The binder covers an exposed strand edge on an AA1-like domain-containing protein from Stachybotrys, along with the adjoining sheet face and nearby loops and short helices. Every structure and outcome here is computed, and none has been measured.

Target sequence: MQFTTGLLALAFAISGTVAAPSPALEERQYQGFFHIQHYTEPNCEGTLITGQVFTDIASTDGTCLQPNPVTTYPSFRLRTIDGTPRPLQIFSNSDCSTANGGAVVTVLPTTPIYTCYTQQVGSAIFT

Starting design, a 64-residue minibinder: MKEILKLSDYPSEEEFLVDVIRRVAEKPSGQFTIKYIDDKEIIITDDGHKYVYDLDKKKAYLEE

In silico complex, binder last:
Amino acid sequence: MQFTTGLLALAFAISGTVAAPSPALEERQYQGFFHIQHYTEPNCEGTLITGQVFTDIASTDGTCLQPNPVTTYPSFRLRTIDGTPRPLQIFSNSDCSTANGGAVVTVLPTTPIYTCYTQQVGSAIFT
Amino acid sequence: MKEILKLSDYPSEEEFLVDVIRRVAEKPSGQFTIKYIDDKEIIITDDGHKYVYDLDKKKAYLEE
């Protein structure tokens, strides 16, 4: 006896799973990004050294993102935004926490570009 | 063959820079570093892709 009904129903019910994982992975398509720039001195003074882009897509959903290489620069500036990404929490700690007096700011897609934060960037997460 | 993006095709330098970054930002990693070499170019290197923004020529192109 073949469970053809179960196979077809499993394929259909679980096919929603198959279709959902594959297209959902690609369908958590690009929502936008935040681009920040690191400076060597507080208050976005000194030298612009490097930048980081954090993109709101499926692979970054709920993921604690860490700069690579790790940065220790004392300030960063929001330089460009694309689209309408979810709010991004930017932490001084590397573990997306405020433990041991770690700092956090939240950057929104409506945050004015060129806003300066006197804070290190150890990690970030889309909320 | 390189794709050439020209600053003159955009309403502002802001929108030009955003489009340059977006072409890299849609990759699966979703995070990458931009390196700046003086004010003449931006090199985007993280997943083996490189965009060069030449401030003197007001152009950007993807180097592969």
């Amino acid at each position: 006896m073949q469970f053809t009904t179960g196979l077809l129903a499993l394929a259909f019910a679980i096919s929603g799973t198959v279709a959902a994982p594959s297209p959902a992975l690609e369908e958590r398509q690009y929502q936008g990004f935040f681009h920040i720039q690191h400076y060597t001195e507080p208050n976005c003074e000194g030298t612009l050294i490097t930048g980081q882009v954090f993109t709101d897509i499926a692979s970054t959903d709920g993921t604690c993102l860490q700069p690579n290489p790790v940065t220790t620069y004392p300030s960063f500036r929001l330089r460009t935004i694309d689209g309408t990404p979810r709010p991004l929490q930017i932490f001084s700690n590397s573990d997306c926490s405020t433990a041991n007096g770690g700092a956090v700011v939240t950057v929104l897609p409506t945050t004015p570009i060129y806003t300066c934060y006197t804070q290190q960037v150890g990690s970030a997460i889309f909320t | 063959m390189k794709e050439i993006l020209k600053l003159s095709d955009y309403p502002s330098e802001e929108e030009f820079l955003v489009d340059v970054i977006r072409r890299v930002a849609e990759k699966p990693s979703g995070q990458f570093t931009i390196k700046y070499i003086d004010d003449k170019e931006i090199i985007i290197t993280d997943d083996g892709h490189k965009y060069v923004y030449d401030l003197d020529k007001k152009k950007a192109y993807l180097e592969e």

The binder's first helix lies across target F33, H35, V53, R79, T80 and D82, while its second strand pairs with the target backbone from G51 to T55. Replacements are always in the binder, and each candidate is made from and compared with the running best, initially the starting design.

The first candidate combines L to I at position 17, R to P at 22, A to E at 25 and F to Y at 32. The old residues touch target R79 and T80, Y30 and D82, F33 and T55, and V53, respectively. It is expected to reduce affinity sharply. No reliable binding mode emerges, though a mid-helix proline, which also removes the salt bridge to target D82, is a plausible culprit.

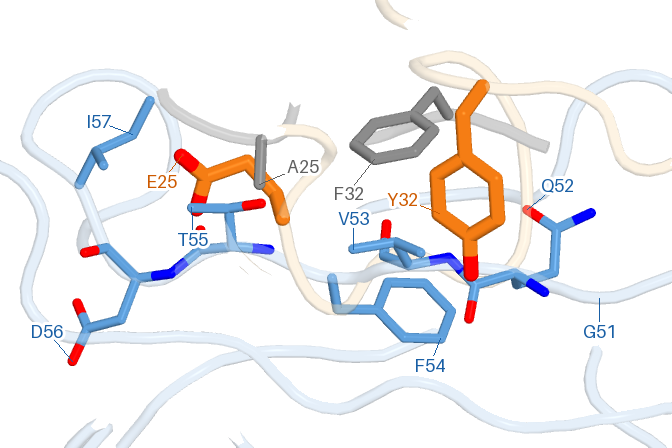
A to E at 25 and F to Y at 32, laid onto the earlier pose beside target G51 to I57, with old side chains gray, new ones orange and target residues blue. Here and below, any dashes link polar atoms that lie close in one sampled model; the text goes by what most predictions agree on, which may be fewer bonds.

Next come L to F at position 17, which rests on target R79 and T80, and F to W at 32, which rests on target V53. The pair underperforms in silico. Its placement is too uncertain to read contacts from, but the larger side chains may crowd the interface.

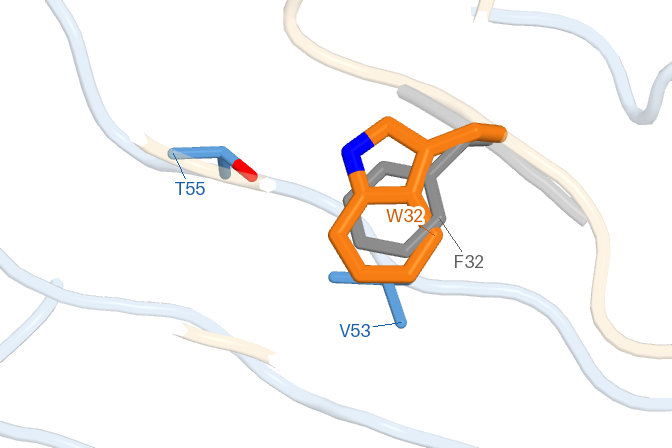
F to W at 32, with target V53 and T55.

E to D at position 14 shortens a helix residue that forms a salt bridge with target R79. Computed binding goes up, and this becomes the running best. The aspartate keeps the bridge and adds a hydrogen bond to target Y114, so its shorter reach may position the carboxylate better between them.

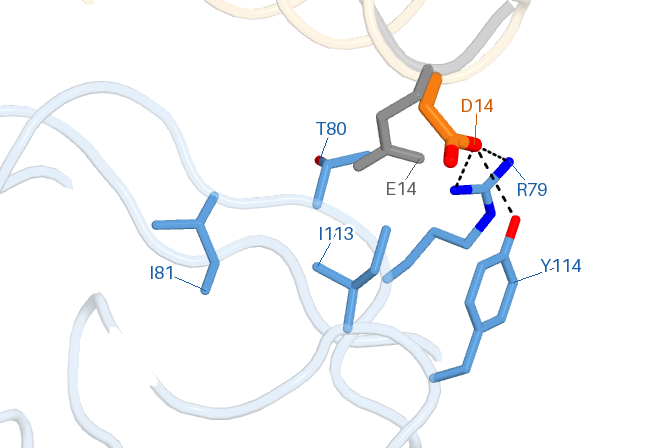
E to D at 14, with target R79, I113 and Y114.

I to L at position 34 alters a strand residue lying against target H35, G51 and V53. Predicted affinity holds level, and isoleucine stays. Leucine loses target V53 but keeps the other contacts and adds a backbone hydrogen bond to target T50, apparently an even trade.

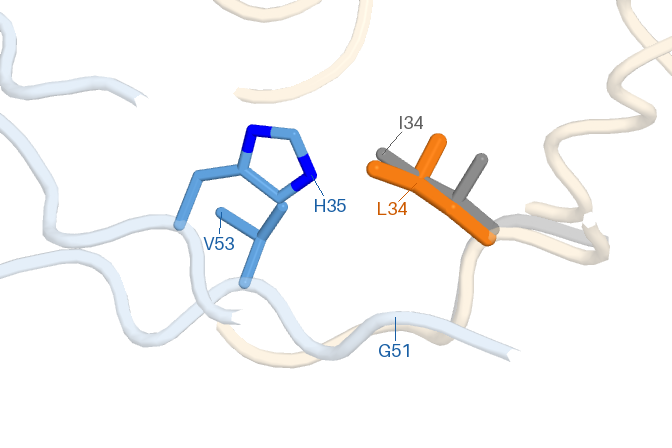
I to L at 34, with target H35, G51 and V53.

F to A at position 32 removes a ring from a residue that touches target V53 and bonds through its backbone to target Q52 and V53. Computed binding is about the same, so the replacement is not kept. Alanine preserves those contacts, suggesting that the backbone does most of the work.

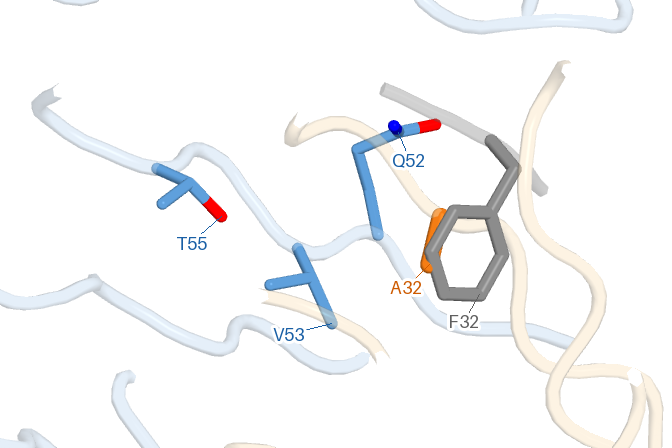
F to A at 32, with target Q52, V53 and T55.

Another candidate pairs D to M at position 14, the partner of target R79 and Y114, with I to Y at 34, over target H35, G51 and V53. It is predicted to destabilize the complex. Methionine touches only target T80, while tyrosine leaves V53 and hydrogen-bonds to target H35 and Q37. Binder Y36 loses its own bond to target Q37. That displacement or the missing salt bridge could be responsible.

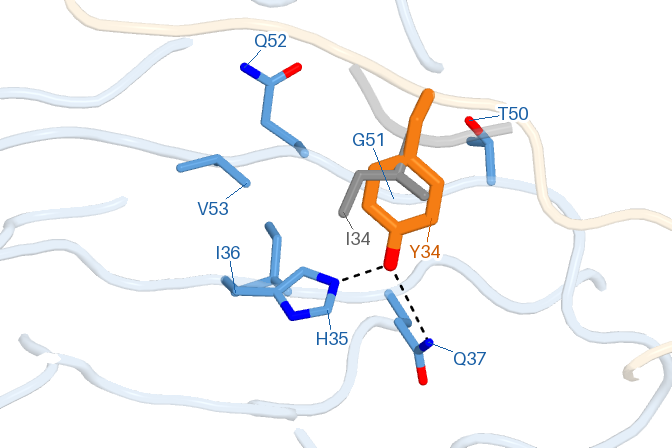
I to Y at 34, with target H35, Q37, G51 and V53.

V to K at position 18, E to G at 26, G to P at 30 and Q to M at 31 arrive together. The old residues meet target T80 and D82, Y30, the T55 backbone, and Q52, F54 and Q66, respectively. Computed binding goes down. Proline gains target I57 and T60, and methionine spreads over target F54 and L65 to P67, but the glutamine's hydrogen bonds and the glutamate's contact with target Y30 disappear. The added nonpolar contact may not repay those losses.

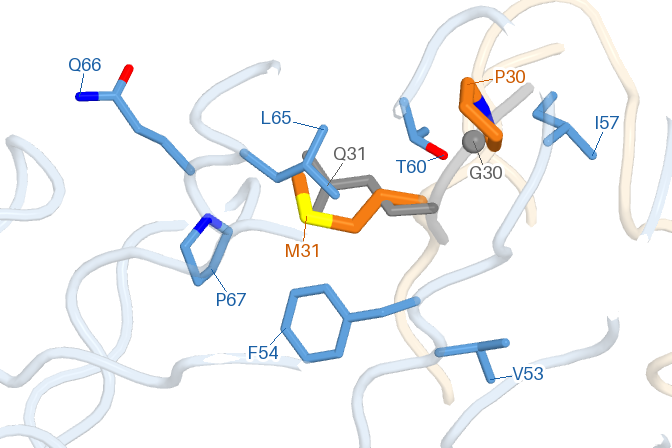
Q to M at 31 and G to P at 30, with target F54, I57, T60 and L65 to P67.

P to G at position 28 changes a loop residue that only grazes target I57 and S59. It is expected to enhance affinity and is carried forward. Glycine makes little contact itself, but neighboring binder S29 gains a backbone hydrogen bond to target T55. A freer backbone probably lets the loop settle.

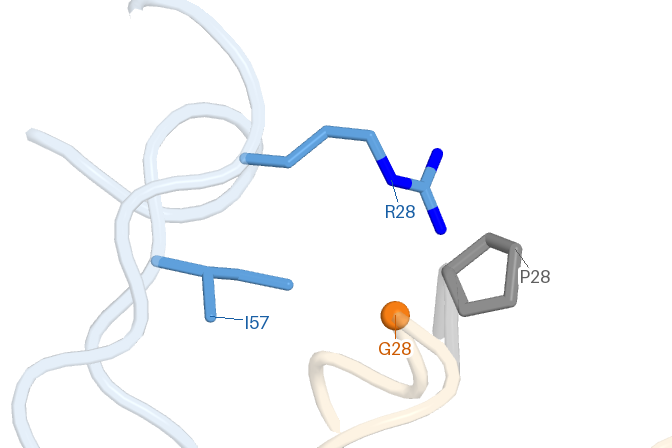
P to G at 28, with target R28 and I57.

The next candidate carries L to A at position 17, K to S at 27, F to E at 32 and Y to W at 36. The first two old residues have little or no target contact, the phenylalanine touches target V53, and the tyrosine bonds to target Q37 while lying on L48 and T50. It underperforms in silico. Glutamate gives up packing against target V53, and tryptophan retains only target L48. Either loss could matter.

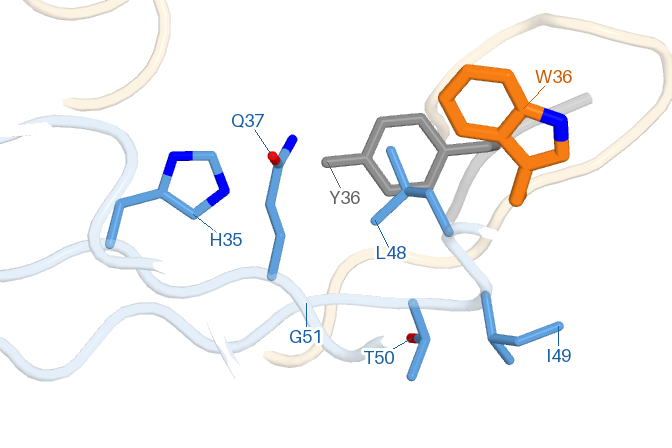
Y to W at 36, with target Q37, L48 and T50.

G to K at position 30 adds a side chain where the backbone pairs with target T55. Predicted stability is essentially unchanged, and glycine stays. Lysine keeps the pairing and reaches target T60, a contact that seems to add little.

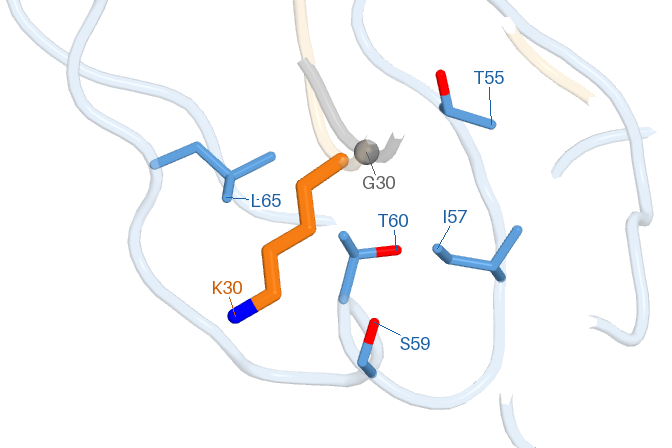
G to K at 30, with target T55, I57 and T60.

I to L at position 34 returns on the current running best, where isoleucine still touches target H35, G51 and V53. Again computed binding hardly moves, and the replacement is set aside. Leucine loses only target V53, so that particular contact looks dispensable.

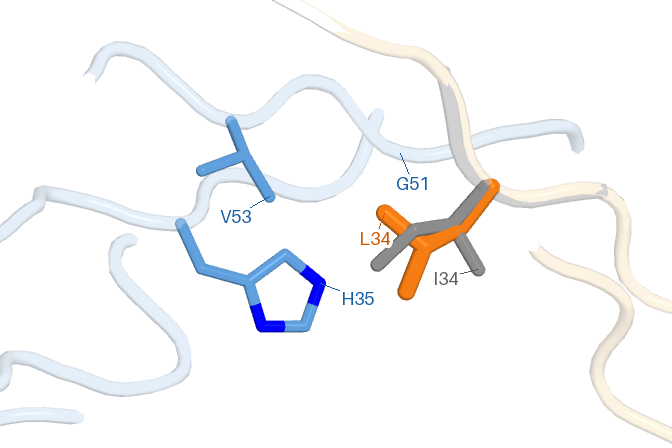
I to L at 34, with target H35, G51 and V53.

A to L at position 25 enlarges a helix residue resting on target T55. This is expected to reduce affinity. Leucine reaches target F33 as well, but binder R22 and E26 leave target Y30, and binder S29 loses its bond to target T55. In this setting, the extra bulk seems to unseat its neighbors.

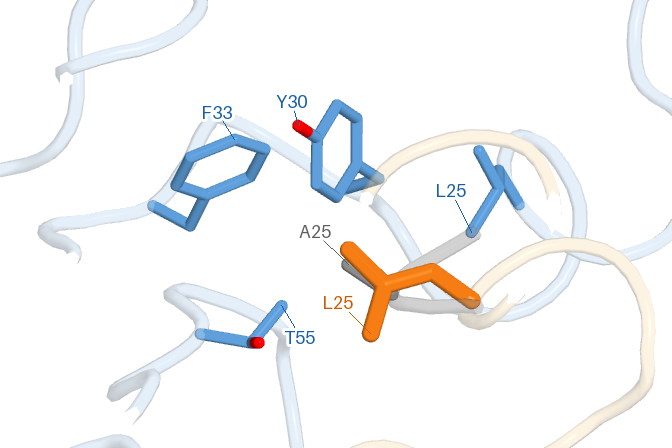
A to L at 25, with target L25, Y30, F33 and T55.

E to W at position 13, D to E at 14, G to Y at 28 and Y to T at 36 are tried together. Positions 13 and 28 skim the target, the aspartate holds target R79 and Y114, and the tyrosine engages target Q37, L48 and T50. Computed binding goes down. Glutamate keeps both partners and the new aromatics gain nothing, while threonine scarcely reaches the surface. Losing the ring at 36 or the glycine at 28 may explain the drop.

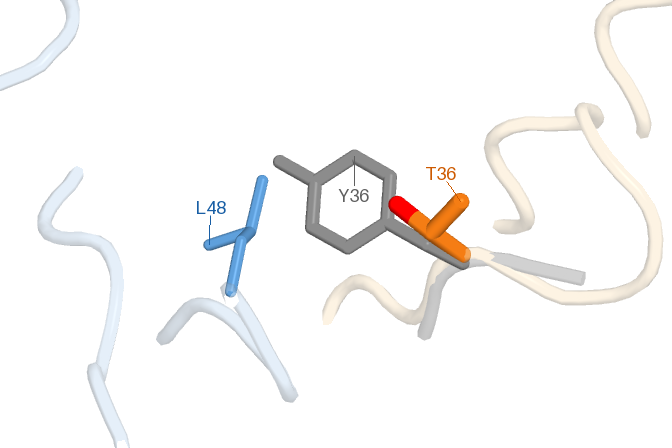
Y to T at 36, with the old binder laid onto the new pose beside target L48.

R to I at position 22 removes a residue that touches target Y30 and salt-bridges to D82, and Q to N at 31 shortens one that meets target Q52, F54 and Q66. The pair performs on a par with the running best in silico and is not kept. Asparagine preserves the glutamine's contacts, and isoleucine merely rests against target D82, suggesting that this salt bridge is not essential.

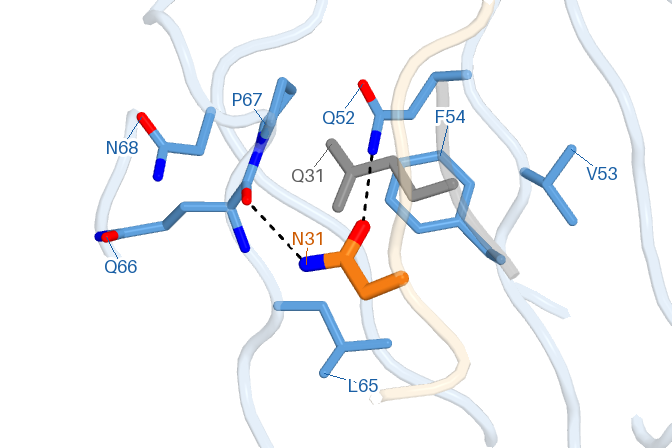
Q to N at 31, with target Q52, F54 and Q66.

L to I at position 17, in slight contact with target R79 and T80, accompanies I to F at 34, on target H35, G51 and V53. The candidate is predicted to destabilize the complex. The new isoleucine settles on target T80 and phenylalanine keeps all the old partners, so the contacts offer no explanation.

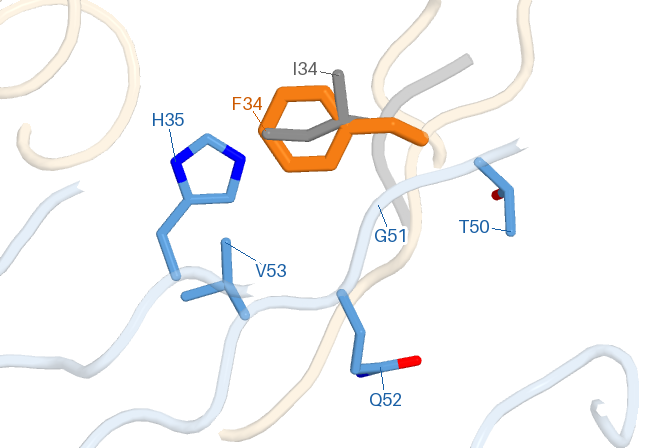
I to F at 34, with target H35, T50, G51 and V53.

G to K at position 30, the backbone partner of target T55, now comes with L to K at 55, a binder loop position away from the interface. The pair outperforms in silico and becomes the running best. Binder K30 touches target S59 and T60, while binder K55 makes no lasting contact. Since the replacement at 30 was neutral alone, the gain presumably needs the one at 55, though contacts do not show why.

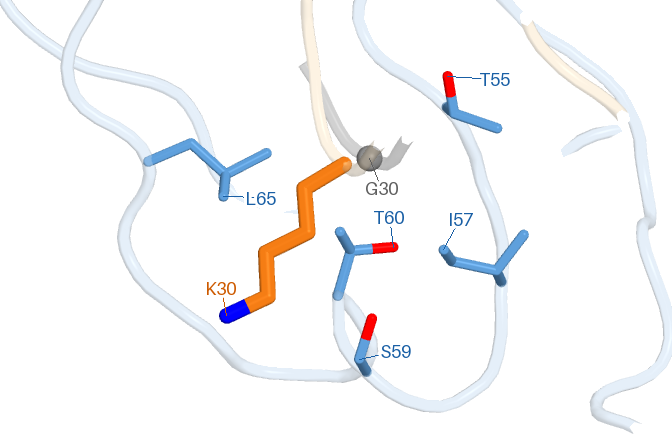
G to K at 30, with target T55, S59 and T60.

F to A at position 32 is revisited, with the phenylalanine still engaging target Q52 and V53. This time it is predicted to stabilize the complex, and it is kept. Alanine retains the same contacts, and binder A25 regains target T55. A smaller side chain may let the helix sit closer in this background, although the contacts barely distinguish this result from the earlier neutral one.

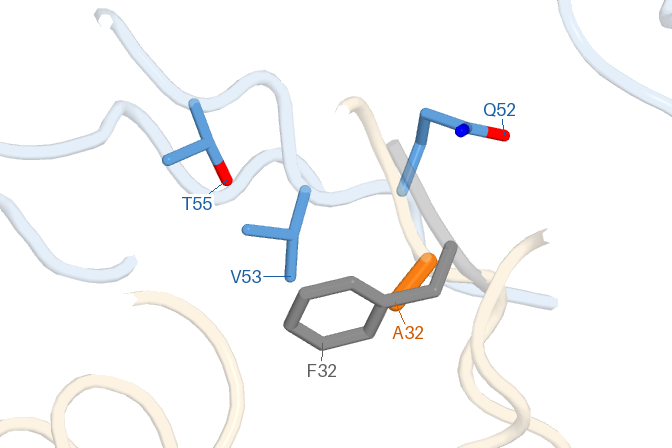
F to A at 32, with target Q52, V53 and T55.

A further candidate combines M to G at position 1, A to L at 25, S to A at 29 and K to I at 50. Positions 1 and 50 lie off the interface, the alanine touches target Y30 and T55, and the serine brushes target T55 and I57. Computed binding goes up, and all are carried forward. Leucine now spans target Y30, F33 and T55, and the backbones at 25 and 29 bond to target R28. Removing the ring at 32 may have made room for a leucine that was unfavorable earlier, but no replacement here can take sole credit.

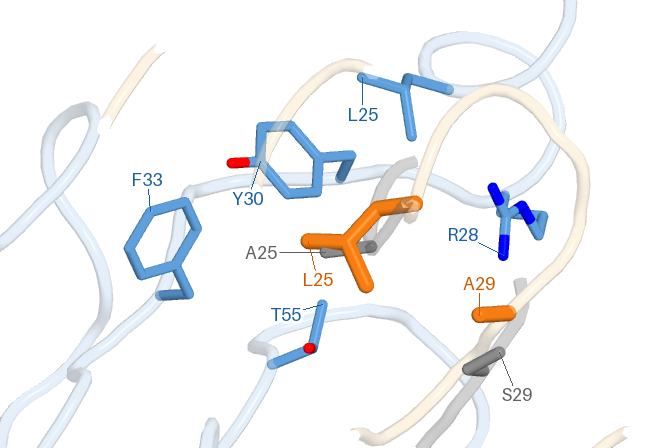
A to L at 25 and S to A at 29, with target R28, Y30, F33 and T55.

D to S at position 14, L to V at 17, G to V at 28 and K to A at 30 follow. The aspartate engages target R79, I113 and Y114, positions 17 and 28 make glancing contact, and the lysine touches target T55 and I57. The set is expected to reduce affinity greatly. Serine keeps only a hydrogen bond to target R79, and alanine loses target I57. The missing carboxylate is a likely cause, perhaps compounded by a stiffer loop.

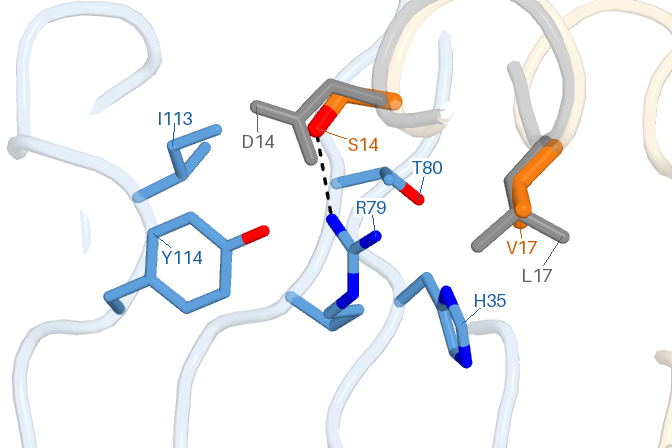
D to S at 14 and L to V at 17, with target R79, T80, I113 and Y114.

The best design overall is the running best that introduced G1, L25, A29 and I50, and it also inherits D14, G28, K30, A32 and K55. It far outperforms the starting design in silico, with a confidently modelled interface.

Its sequence: GKEILKLSDYPSEDEFLVDVIRRVLEKGAKQATIKYIDDKEIIITDDGHIYVYDKDKKKAYLEE

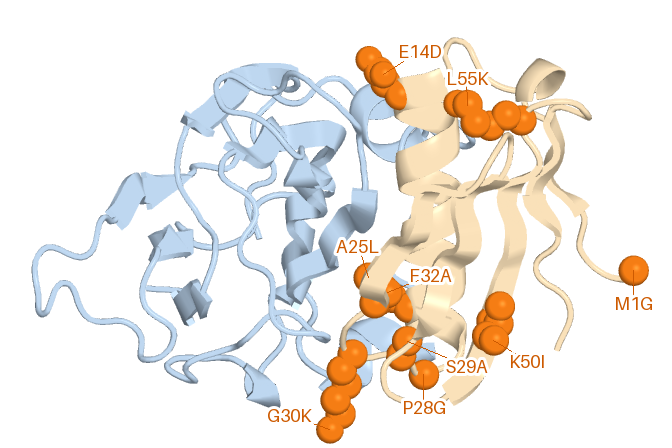
The whole final complex, with the target pale blue, the binder pale orange and side chains that differ from the start as orange spheres.

The predictions favor a binder that pairs with the target's G51 to T55 strand through the backbone at positions 30, 32 and 34. They prefer a small side chain at 32 and an aliphatic one, isoleucine or leucine, at 34. Binder T33 hydrogen-bonds to target Q52 and N68, and tyrosine suits position 36, where its ring covers target L48 to T50 and it bonds to target H35 and Q37.

On the helix, the predictions favor a short acid at 14 facing target R79 and Y114, and they retain nonpolar V18 against target T80 and D82 and I21 against target F33, H35 and V53. Leucine at 25 covers target Y30, F33 and T55, but appears in an improved design only with alanine at 32 and its other companions. Glycine suits the loop at 28.

The features to avoid are proline within the helix, loss of the acid at 14, aromatics at 34, a larger ring or a charge at 32, and replacement of the tyrosine at 36. Each appears only in combined candidates, so these cautions are inferences. Positions 25 and 32 also show that a replacement's predicted effect can depend on the design around it.